Scientist: The target is an alpha-amylase inhibitor from *Streptomyces*, and the binder is a nanobody.
Target sequence: MRRFMRSTIVVSVAALAVAASGSAQAESQDDAGSRLAAPDCVTFSADWRYTFVTNDCSDTLTVKVVYRDGTDVPCRLAPPKALITFPGYGTSGNEVLGVDVC
Starting binder sequence: QVQLVESGGGSAQPGGSLRLSCAVSGSTSDIVAHGWFRQAPGKQRELVARIIVPNGKINYADSVKGRFTISRDNGWNTVYLQSNSLKPEDSAVYYCNVQTAEGYDLDLDQYWGQGTQVTVSS

Structure prediction before any mutation:
């Protein structure tokens, strides 16, 4: 009776292999500049001076704003329900495209 | 430089309503957000509602959406929280909050009121 129960445990290992292969294929696409877009619970609003970012997710995230002109900004920590700021789009025709997870 | 005074707290029955007010005075030109937070005994302070001044965007906690409404007067001297369909879990000390940005600083300063107690009977 007990010896047959141990064979069932071996079946559990096979389930892990299936889950791993599915996830790996979804994430293995060639995208050298792959963006890690923030979840939909992260929102932003921008003007020329500031980009206001709120984290309405339950987890602390590290995020940054993405600009059309490629301006690079440091990642900032955003705890749940935090309001943080990044530079706005300025006066030279730039645009805020979104928020990425770092 | 910013002073905040809450009022309108008190007791309510379940399903009742309260309107909280926050009088704002002092140097108000740098304010970028007005908000309400709350803290129940043994819990962390949590956001209830926030208005972002430059564009009027409003954030609500999920637990209050559809029941609570944040608003302000035309002069930004008073911020309100209309709290409808009150539940016992809404019992807390409610704090008015203001966030300010000076110049082009990206770090926001925060100012807090003294708090007003809201108690909803169970």
């Amino acid at each position: 009776m007990r010896r047959f129960m141990r064979s069932t445990i071996v079946v559990s290992v096979a389930a892990l292999a299936v889950a791993a292969s599915g996830s790996a294929q979804a994430e293995s696409q060639d995208d050298a500049g792959s963006r890690l877009a923030a979840p939909d619970c992260v929102t932003f609003s921008a003007d020329w001076r500031y980009t206001f970012v709120t984290n309405d997710c339950s987890d602390t995230l590290t995020v940054k704003v993405v600009y059309r002109d490629g301006t690079d900004v440091p990642c900032r920590l955003a705890p749940p329900k935090a309001l943080i700021t990044f530079p706005g789009y300025g006066t030279s025709g730039n645009e805020v495209l979104g928020v990425d997870v770092c | 430089q910013v002073q905040l005074v809450e009022s309108g707290g008190g007791s309510a029955q379940p399903g009742g309503s309260l309107r909280l007010s926050c009088a704002v005075s002092g140097s108000t030109s740098d304010i970028v957000a007005h908000g309400w937070f709350r803290q129940a005994p043994g819990k962390q302070r949590e956001l209830v509602a926030r208005i972002i001044v430059p564009n009027g965007k409003i954030n609500y906690a999920d637990s209050v959406k559809g029941r609570f409404t944040i608003s302000r007067d035309n002069g930004w001297n008073t911020v309100y929280l209309q709290s409808n369909s009150l539940k016992p879990e809404d019992s807390a000390v409610y704090y008015c909050n203001v966030q300010t940005a000076e110049g082009y600083d990206l770090d926001l300063d925060q100012y807090w009121g003294q708090g007003t107690q809201v108690t909803v009977s169970s």
Where does the binder sit?

Colleague: Mostly on target strands, from Phe44 to Thr54 and from Arg76 to Pro87, with Asp47, Arg49 and Asp56 in loops. In the binder, CDR2 supplies Arg50, Ile52, Pro54, Asn55 and Lys57; CDR3 supplies Ala101, Gly103, Leu106, Asp107 and Leu108; Val32 comes from CDR1. Structures and binding effects alike are computed here, not measured.

Scientist: Start with CDR2, where binder Pro54 packs against target Phe52. I would like to ask whether p.Pro54Val is bad news for binding.

Colleague: No, it's predicted good news: a plain improvement. Val54 keeps Phe52 and also packs against target Ser45 and Asp47, though binder Lys57 loses its hydrogen bond to Thr43. Perhaps valine, without proline's ring, settles more easily against this surface. This mutant becomes the incumbent.

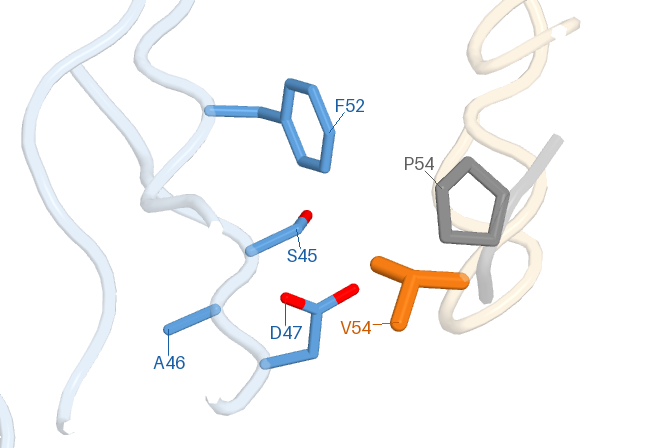
Binder p.Pro54Val with target Ser45, Ala46, Asp47 and Phe52; the old side chain is gray, the new one orange and the target blue. These views use one predicted model apiece and draw its polar contacts as dashes; some don't hold up in repeat predictions, and the text doesn't count them.

Scientist: Now CDR1, where binder Val32 also touches Phe52. Does p.Val32Ala favour binding or disfavour it?

Colleague: Disfavours it, by prediction. Ala32 still rests on Phe52, but probably offers it less nonpolar surface. Around it, binder Asp107 gives up its salt bridge with target Arg76, while Asp30 forms one with Arg49; Ala101 gains packing on Phe52 and Leu106 on Arg76. The incumbent stays.

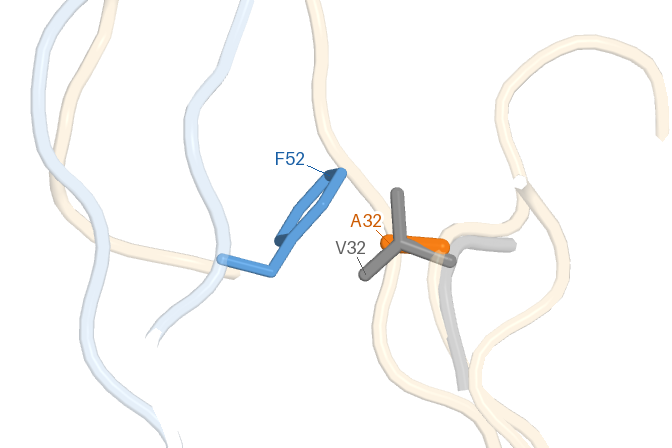
Binder p.Val32Ala beside target Phe52.

Scientist: Back in CDR2, binder Asn55 hydrogen-bonds to target Ser45. Describe the binding consequence of p.Asn55Asp.

Colleague: Improvement, and a large one in the predictions. Asp55 keeps the hydrogen bond and packs on Ser45 as well, while Lys57 gains a hydrogen bond to the backbone of Phe44. A charged carboxylate may simply be a stronger partner for a serine hydroxyl than a neutral amide. This is the new incumbent.

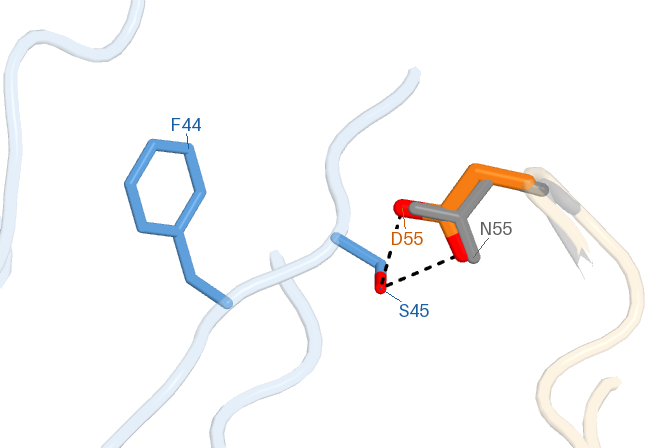
Binder p.Asn55Asp with target Phe44 and Ser45.

Scientist: Next, a mutant with one replacement in CDR2 and three in CDR3. Does p.Asp55Phe/Gln99Arg/Ala101Leu/Tyr104Lys do anything to binding at all?

Colleague: Yes, it is predicted to weaken it greatly. Phe55 spreads over target Thr43, Phe44, Ser45, Phe52, Val53 and Thr54, but the hydrogen bond to Ser45 is gone. Val54 drops its packing on Ser45 and Asp47, and Arg50 its packing on Leu83. Leu101 adds Phe52 to Tyr50; Arg99 only grazes Leu83, as Gln99 did; Lys104 loses Tyr104's slight touch on Tyr50. Lys57 gains bonds to Thr43 and Asp56. Broad greasy contact may not replace the lost polar one, but four joint replacements can't be separated. The incumbent stays.

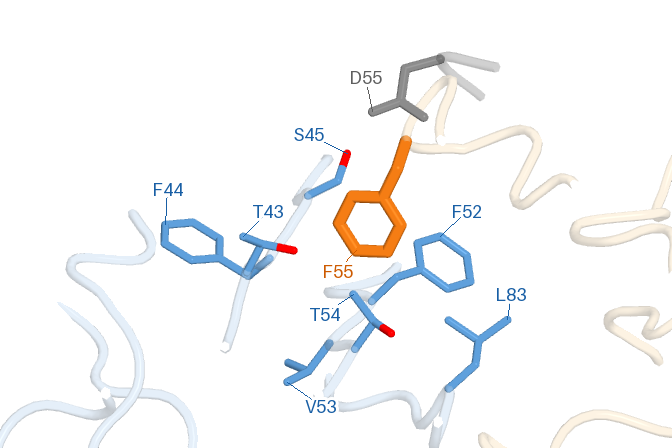
Binder p.Asp55Phe, with the old binder laid onto the new pose, near target Thr43, Phe44, Ser45, Phe52, Val53, Thr54 and Leu83.

Scientist: Binder position 32 again, this time with a larger side chain. Is p.Val32Ile bad news for binding?

Colleague: Yes, very bad news in the predictions. Ile32 keeps Phe52 and even adds target Leu83, so the contacts don't explain the decline. The incumbent is unchanged.

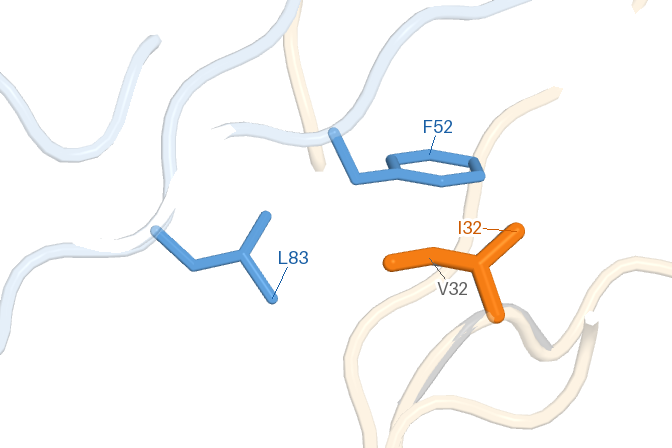
Binder p.Val32Ile, with the old binder laid onto the new pose, near target Phe52 and Leu83.

Scientist: Does p.Val54Pro, which restores the original CDR2 residue beside Asp55, favour binding or disfavour it?

Colleague: Disfavours it strongly, as modelled. Pro54 holds Phe52 but loses Ser45 and Asp47, the two target residues valine had added. That agrees with the first mutant, read backwards. Val54 stays in the incumbent.

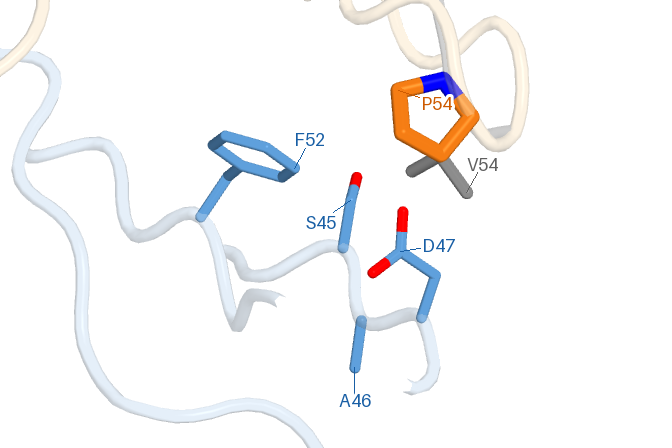
Binder p.Val54Pro with target Ser45, Ala46, Asp47 and Phe52.

Scientist: Binder Arg50, in CDR2, hydrogen-bonds to the backbone of target Lys81 and packs on Leu83. Describe the consequence of p.Arg50Leu.

Colleague: Decline, by prediction. Leu50 still packs on Leu83, and Ile52 picks up Phe52, but the hydrogen bond to Lys81's backbone disappears. Leucine has no polar group to make it, which probably accounts for the loss. The incumbent stays.

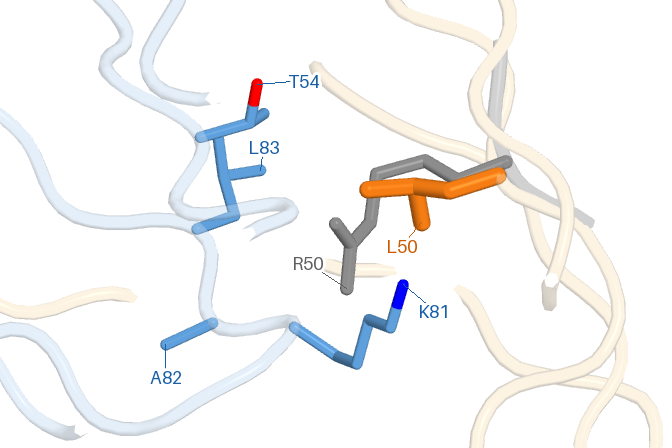
Binder p.Arg50Leu with target Thr54, Lys81, Ala82 and Leu83.

Scientist: Does p.Arg50Gly/Ile52Val/Glu102Lys/Leu108Ala, two replacements in CDR2 and two in CDR3, do anything to binding?

Colleague: Yes, it is expected to weaken it greatly. In the incumbent, Arg50 holds Lys81 and Leu83, Ile52 packs on Leu83, Glu102 makes a backbone hydrogen bond to Tyr50, and Leu108 packs on Leu83 and Thr85. The mutant's placement on the target is too uncertain to read new contacts. Three of the four side chains shrink, so lost packing is a reasonable suspicion, but no single replacement can be blamed. The incumbent stays.

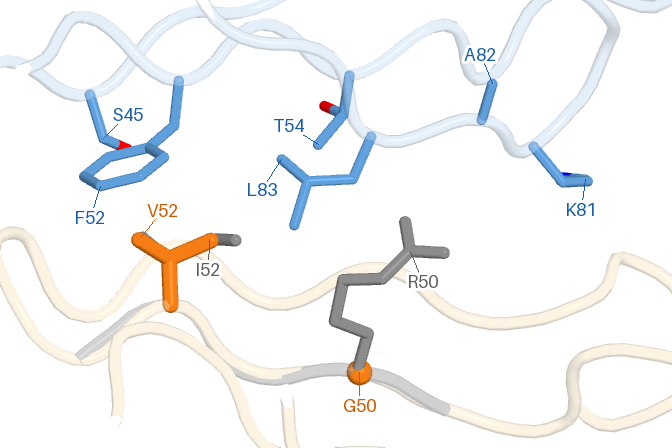
Binder p.Arg50Gly and p.Ile52Val, with the variant laid onto the earlier design's pose, near target Ser45, Phe52, Thr54, Lys81, Ala82 and Leu83.

Scientist: Take CDR2 position 52 by itself, then. Is p.Ile52Tyr bad news?

Colleague: Yes, predicted to be very bad news. Ile52 packs on target Leu83; with Tyr52 the model finds no trustworthy placement, so its contacts can't be read. Tyrosine is bulkier and more polar, and may not suit this nonpolar spot. The incumbent keeps Ile52.

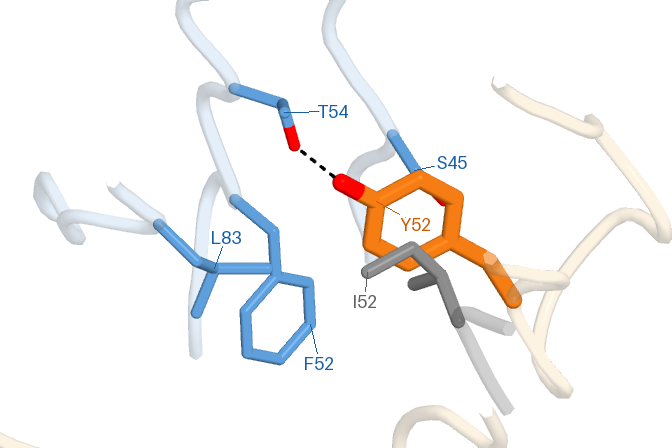
Binder p.Ile52Tyr with target Ser45, Phe52, Thr54 and Leu83.

Scientist: Does p.Val54Pro/Asp55Asn/Ala101Ile/Asp105Ser, split between CDR2 and CDR3, favour binding or disfavour it?

Colleague: Disfavours it strongly in the predictions. Pro54 again keeps only Phe52. Asn55 retains its hydrogen bond and packing on Ser45, Ile101 adds Thr85 to Tyr50, and Ser105 skims Tyr50 much as Asp105 did. Elsewhere, Lys57 loses the Phe44 backbone and Asp107 loses Arg76. Proline did badly alone, so it may contribute here; the other shares are unknown. The incumbent stays.

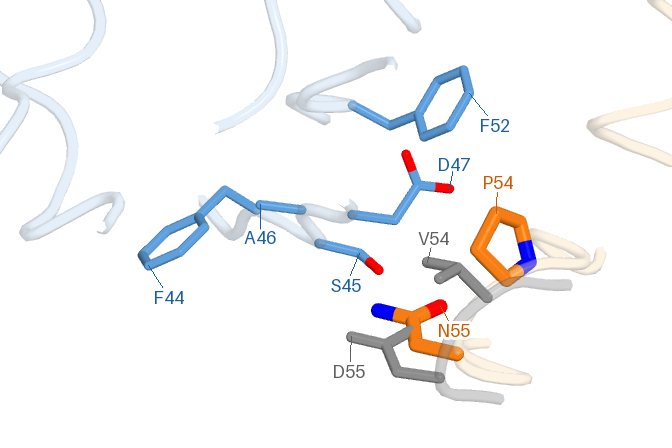
Binder p.Val54Pro and p.Asp55Asn with target Phe44, Ser45, Ala46, Asp47 and Phe52.

Scientist: Describe the consequence of p.Val54Ala/Asn59Asp/Ala101Val/Tyr104Val, again across CDR2 and CDR3.

Colleague: Decline, and a large one as computed. Ala54 merely brushes Asp47, where Val54 packed on Ser45, Asp47 and Phe52; a shorter side chain plausibly reaches less. Asp59 still packs on Thr54 and Val101 on Tyr50, while Val104 loses a marginal touch on Tyr50. Asp55 no longer packs on Ser45, and Lys57 turns to Thr43. The replacements came together, so the blame is shared. The incumbent stays.

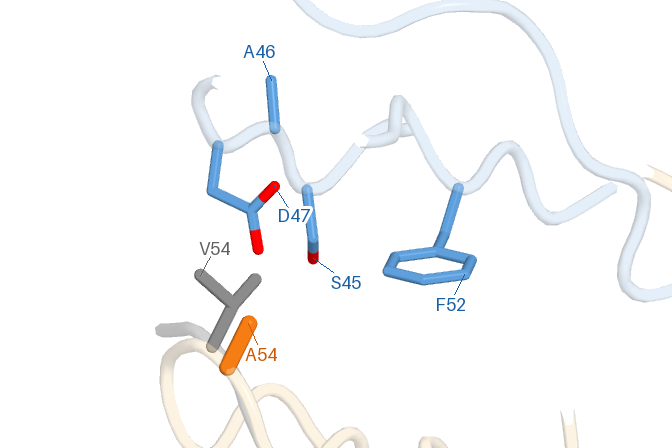
Binder p.Val54Ala with target Ser45, Ala46, Asp47 and Phe52.

Scientist: Does p.Val32Ala/Ile52Phe/Val54Pro/Gly103Glu, which touches all three CDRs, do anything to binding?

Colleague: Yes, it is predicted to weaken it greatly, and the binder shifts on the target. Ala32 keeps Phe52; the binder's new Phe52 packs on target Ser45, Phe52, Thr54 and Leu83; Pro54 meets Ala46, Asp47 and Phe52; Glu103 keeps its backbone hydrogen bond to Tyr50. Asp30 now bonds to Arg49 and Tyr50. Arg50, however, trades Lys81's backbone and Leu83 for a salt bridge with Asp56, and Asn59 leaves Thr54. The gains evidently don't compensate, though no one replacement is isolated. The incumbent stays.

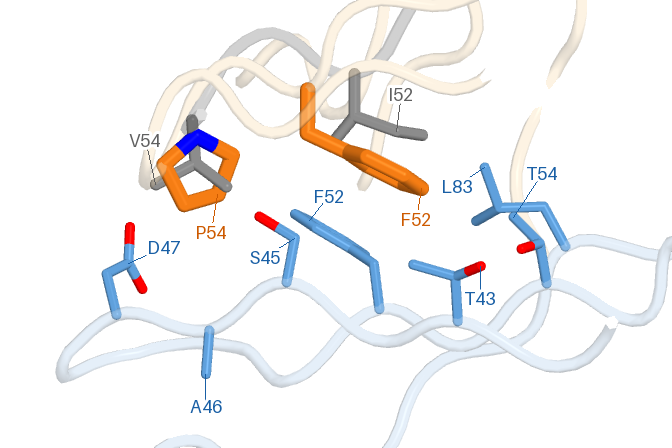
Binder p.Val54Pro and p.Ile52Phe with target Thr43, Ser45, Ala46, Asp47, Phe52, Thr54 and Leu83.

Scientist: Now two replacements in CDR1 and two in CDR3. Is p.Asp30Asn/Val32Ala/Ala101Val/Asp107Glu bad news for binding?

Colleague: No, it's good news by prediction, a plain improvement. Val101 packs on Phe52 as well as Tyr50, and Ala32 still touches Phe52. Asn30 just reaches Arg49. On the debit side, Glu107 lacks Asp107's salt bridge with Arg76, and Leu108 loses Thr85. Valine's extra nonpolar surface may help at 101, but the credit belongs to the group; Val32Ala alone was predicted to hurt in an earlier background. This mutant becomes the incumbent.

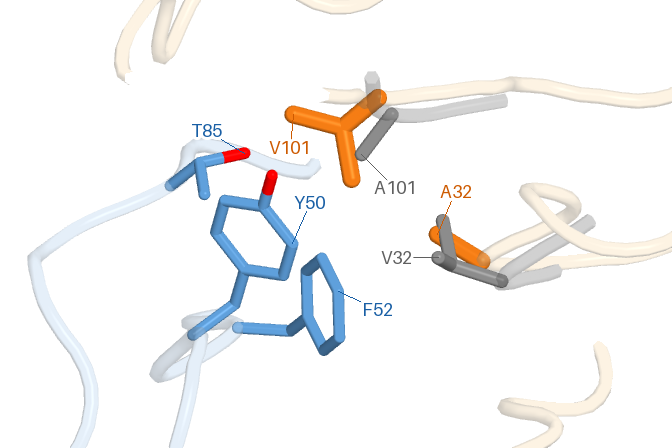
Binder p.Ala101Val and p.Val32Ala with target Tyr50, Phe52 and Thr85.

Scientist: Does p.Ser29Phe, in CDR1, favour binding or disfavour it?

Colleague: Neither, it seems from the predictions. Neither Ser29 nor Phe29 makes a steady contact with the target, which fits the absence of an effect. The incumbent stays.

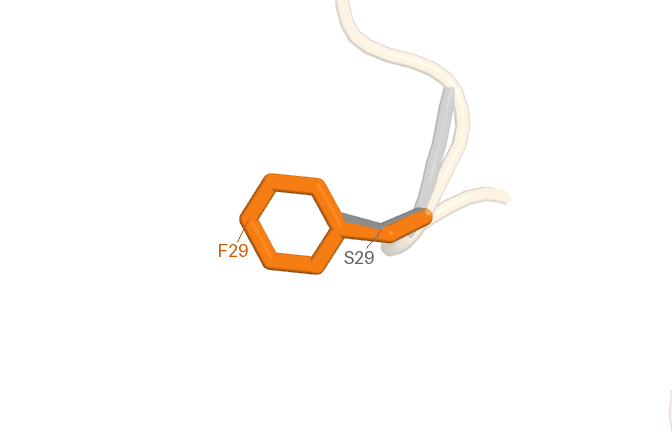
Binder p.Ser29Phe, with the old binder laid onto the new pose; no target residue is close enough to be drawn.

Scientist: Return to CDR2 position 55. Describe the consequence of p.Asp55Ser.

Colleague: Decline, as predicted. Ser55 keeps the hydrogen bond to target Ser45 but not the packing, and Ile52 gains Thr54. Serine is smaller and uncharged, so the bond that remains may be weaker. The incumbent keeps Asp55.

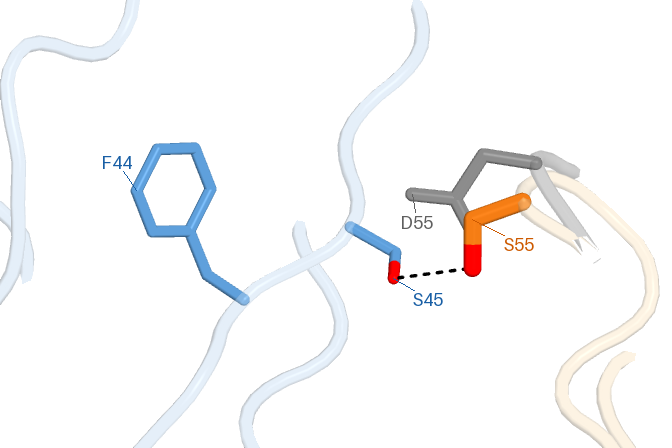
Binder p.Asp55Ser with target Phe44 and Ser45.

Scientist: Does p.Val54Leu/Asn59Thr/Val101Phe/Leu106Met, in CDR2 and CDR3, do anything to binding?

Colleague: Yes, it is predicted to weaken it greatly. Leu54 touches more, namely Ser45, Ala46, Asp47 and Phe52, and Thr59 still packs on Thr54. But Phe101 loses Phe52 and keeps only Tyr50, Met106 no longer packs on Thr85 though its backbone hydrogen bond there survives, and Asp55 stops packing on Ser45. Leu108 regains Thr85. Larger side chains may disturb a close fit, but the shares can't be divided. The incumbent stands.

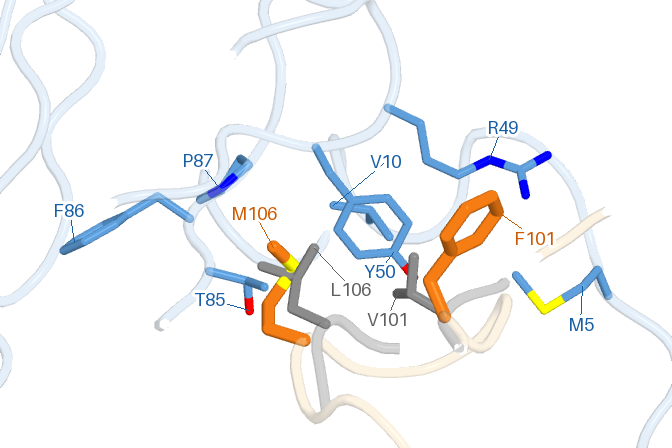
Binder p.Leu106Met and p.Val101Phe, with the old binder laid onto the new pose, near target Met5, Val10, Arg49, Tyr50, Thr85, Phe86 and Pro87.

Scientist: Which design is best overall, then?

Colleague: The one carrying p.Asp30Asn/Val32Ala/Pro54Val/Asn55Asp/Ala101Val/Asp107Glu, predicted to bind far better than the start.
Final binder sequence: QVQLVESGGGSAQPGGSLRLSCAVSGSTSNIAAHGWFRQAPGKQRELVARIIVVDGKINYADSVKGRFTISRDNGWNTVYLQSNSLKPEDSAVYYCNVQTVEGYDLELDQYWGQGTQVTVSS

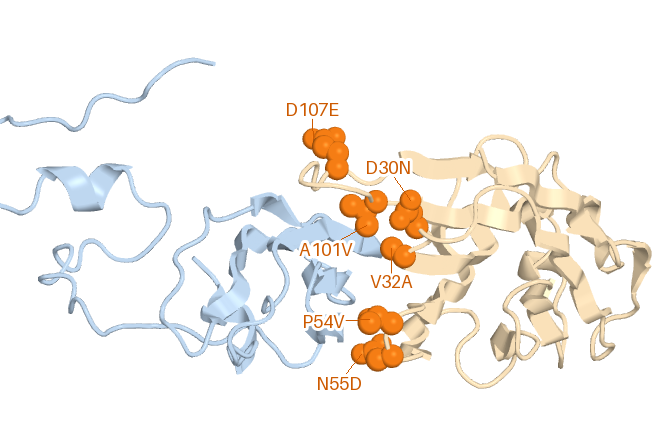
The whole final complex, with the target pale blue, the binder pale orange and the side chains that differ from the start as orange spheres.

Scientist: So what does this target want from a binder?

Colleague: The predictions favor a CDR2 with aspartate at 55 for target Ser45, valine at 54 beside Ser45 and Asp47, arginine at 50 for the Lys81 backbone, and isoleucine at 52 against Leu83. Avoid proline at 54, serine at 55, leucine at 50 and tyrosine at 52; each is predicted to hurt alone.

In CDR3, keep nonpolar side chains: Leu106 over Tyr50, Thr85, Phe86 and Pro87, and Leu108 on Leu83. Their replacements were tried only in groups, so that advice is softer. Valine at 101 sits in the best design, but also in a mutant that declines.

Position 32 calls for a small nonpolar residue facing Phe52. Isoleucine is predicted to be far worse than valine, whereas alanine hurts alone yet belongs to a successful group. And don't count contacts alone: several mutants gain some and are still predicted to bind worse.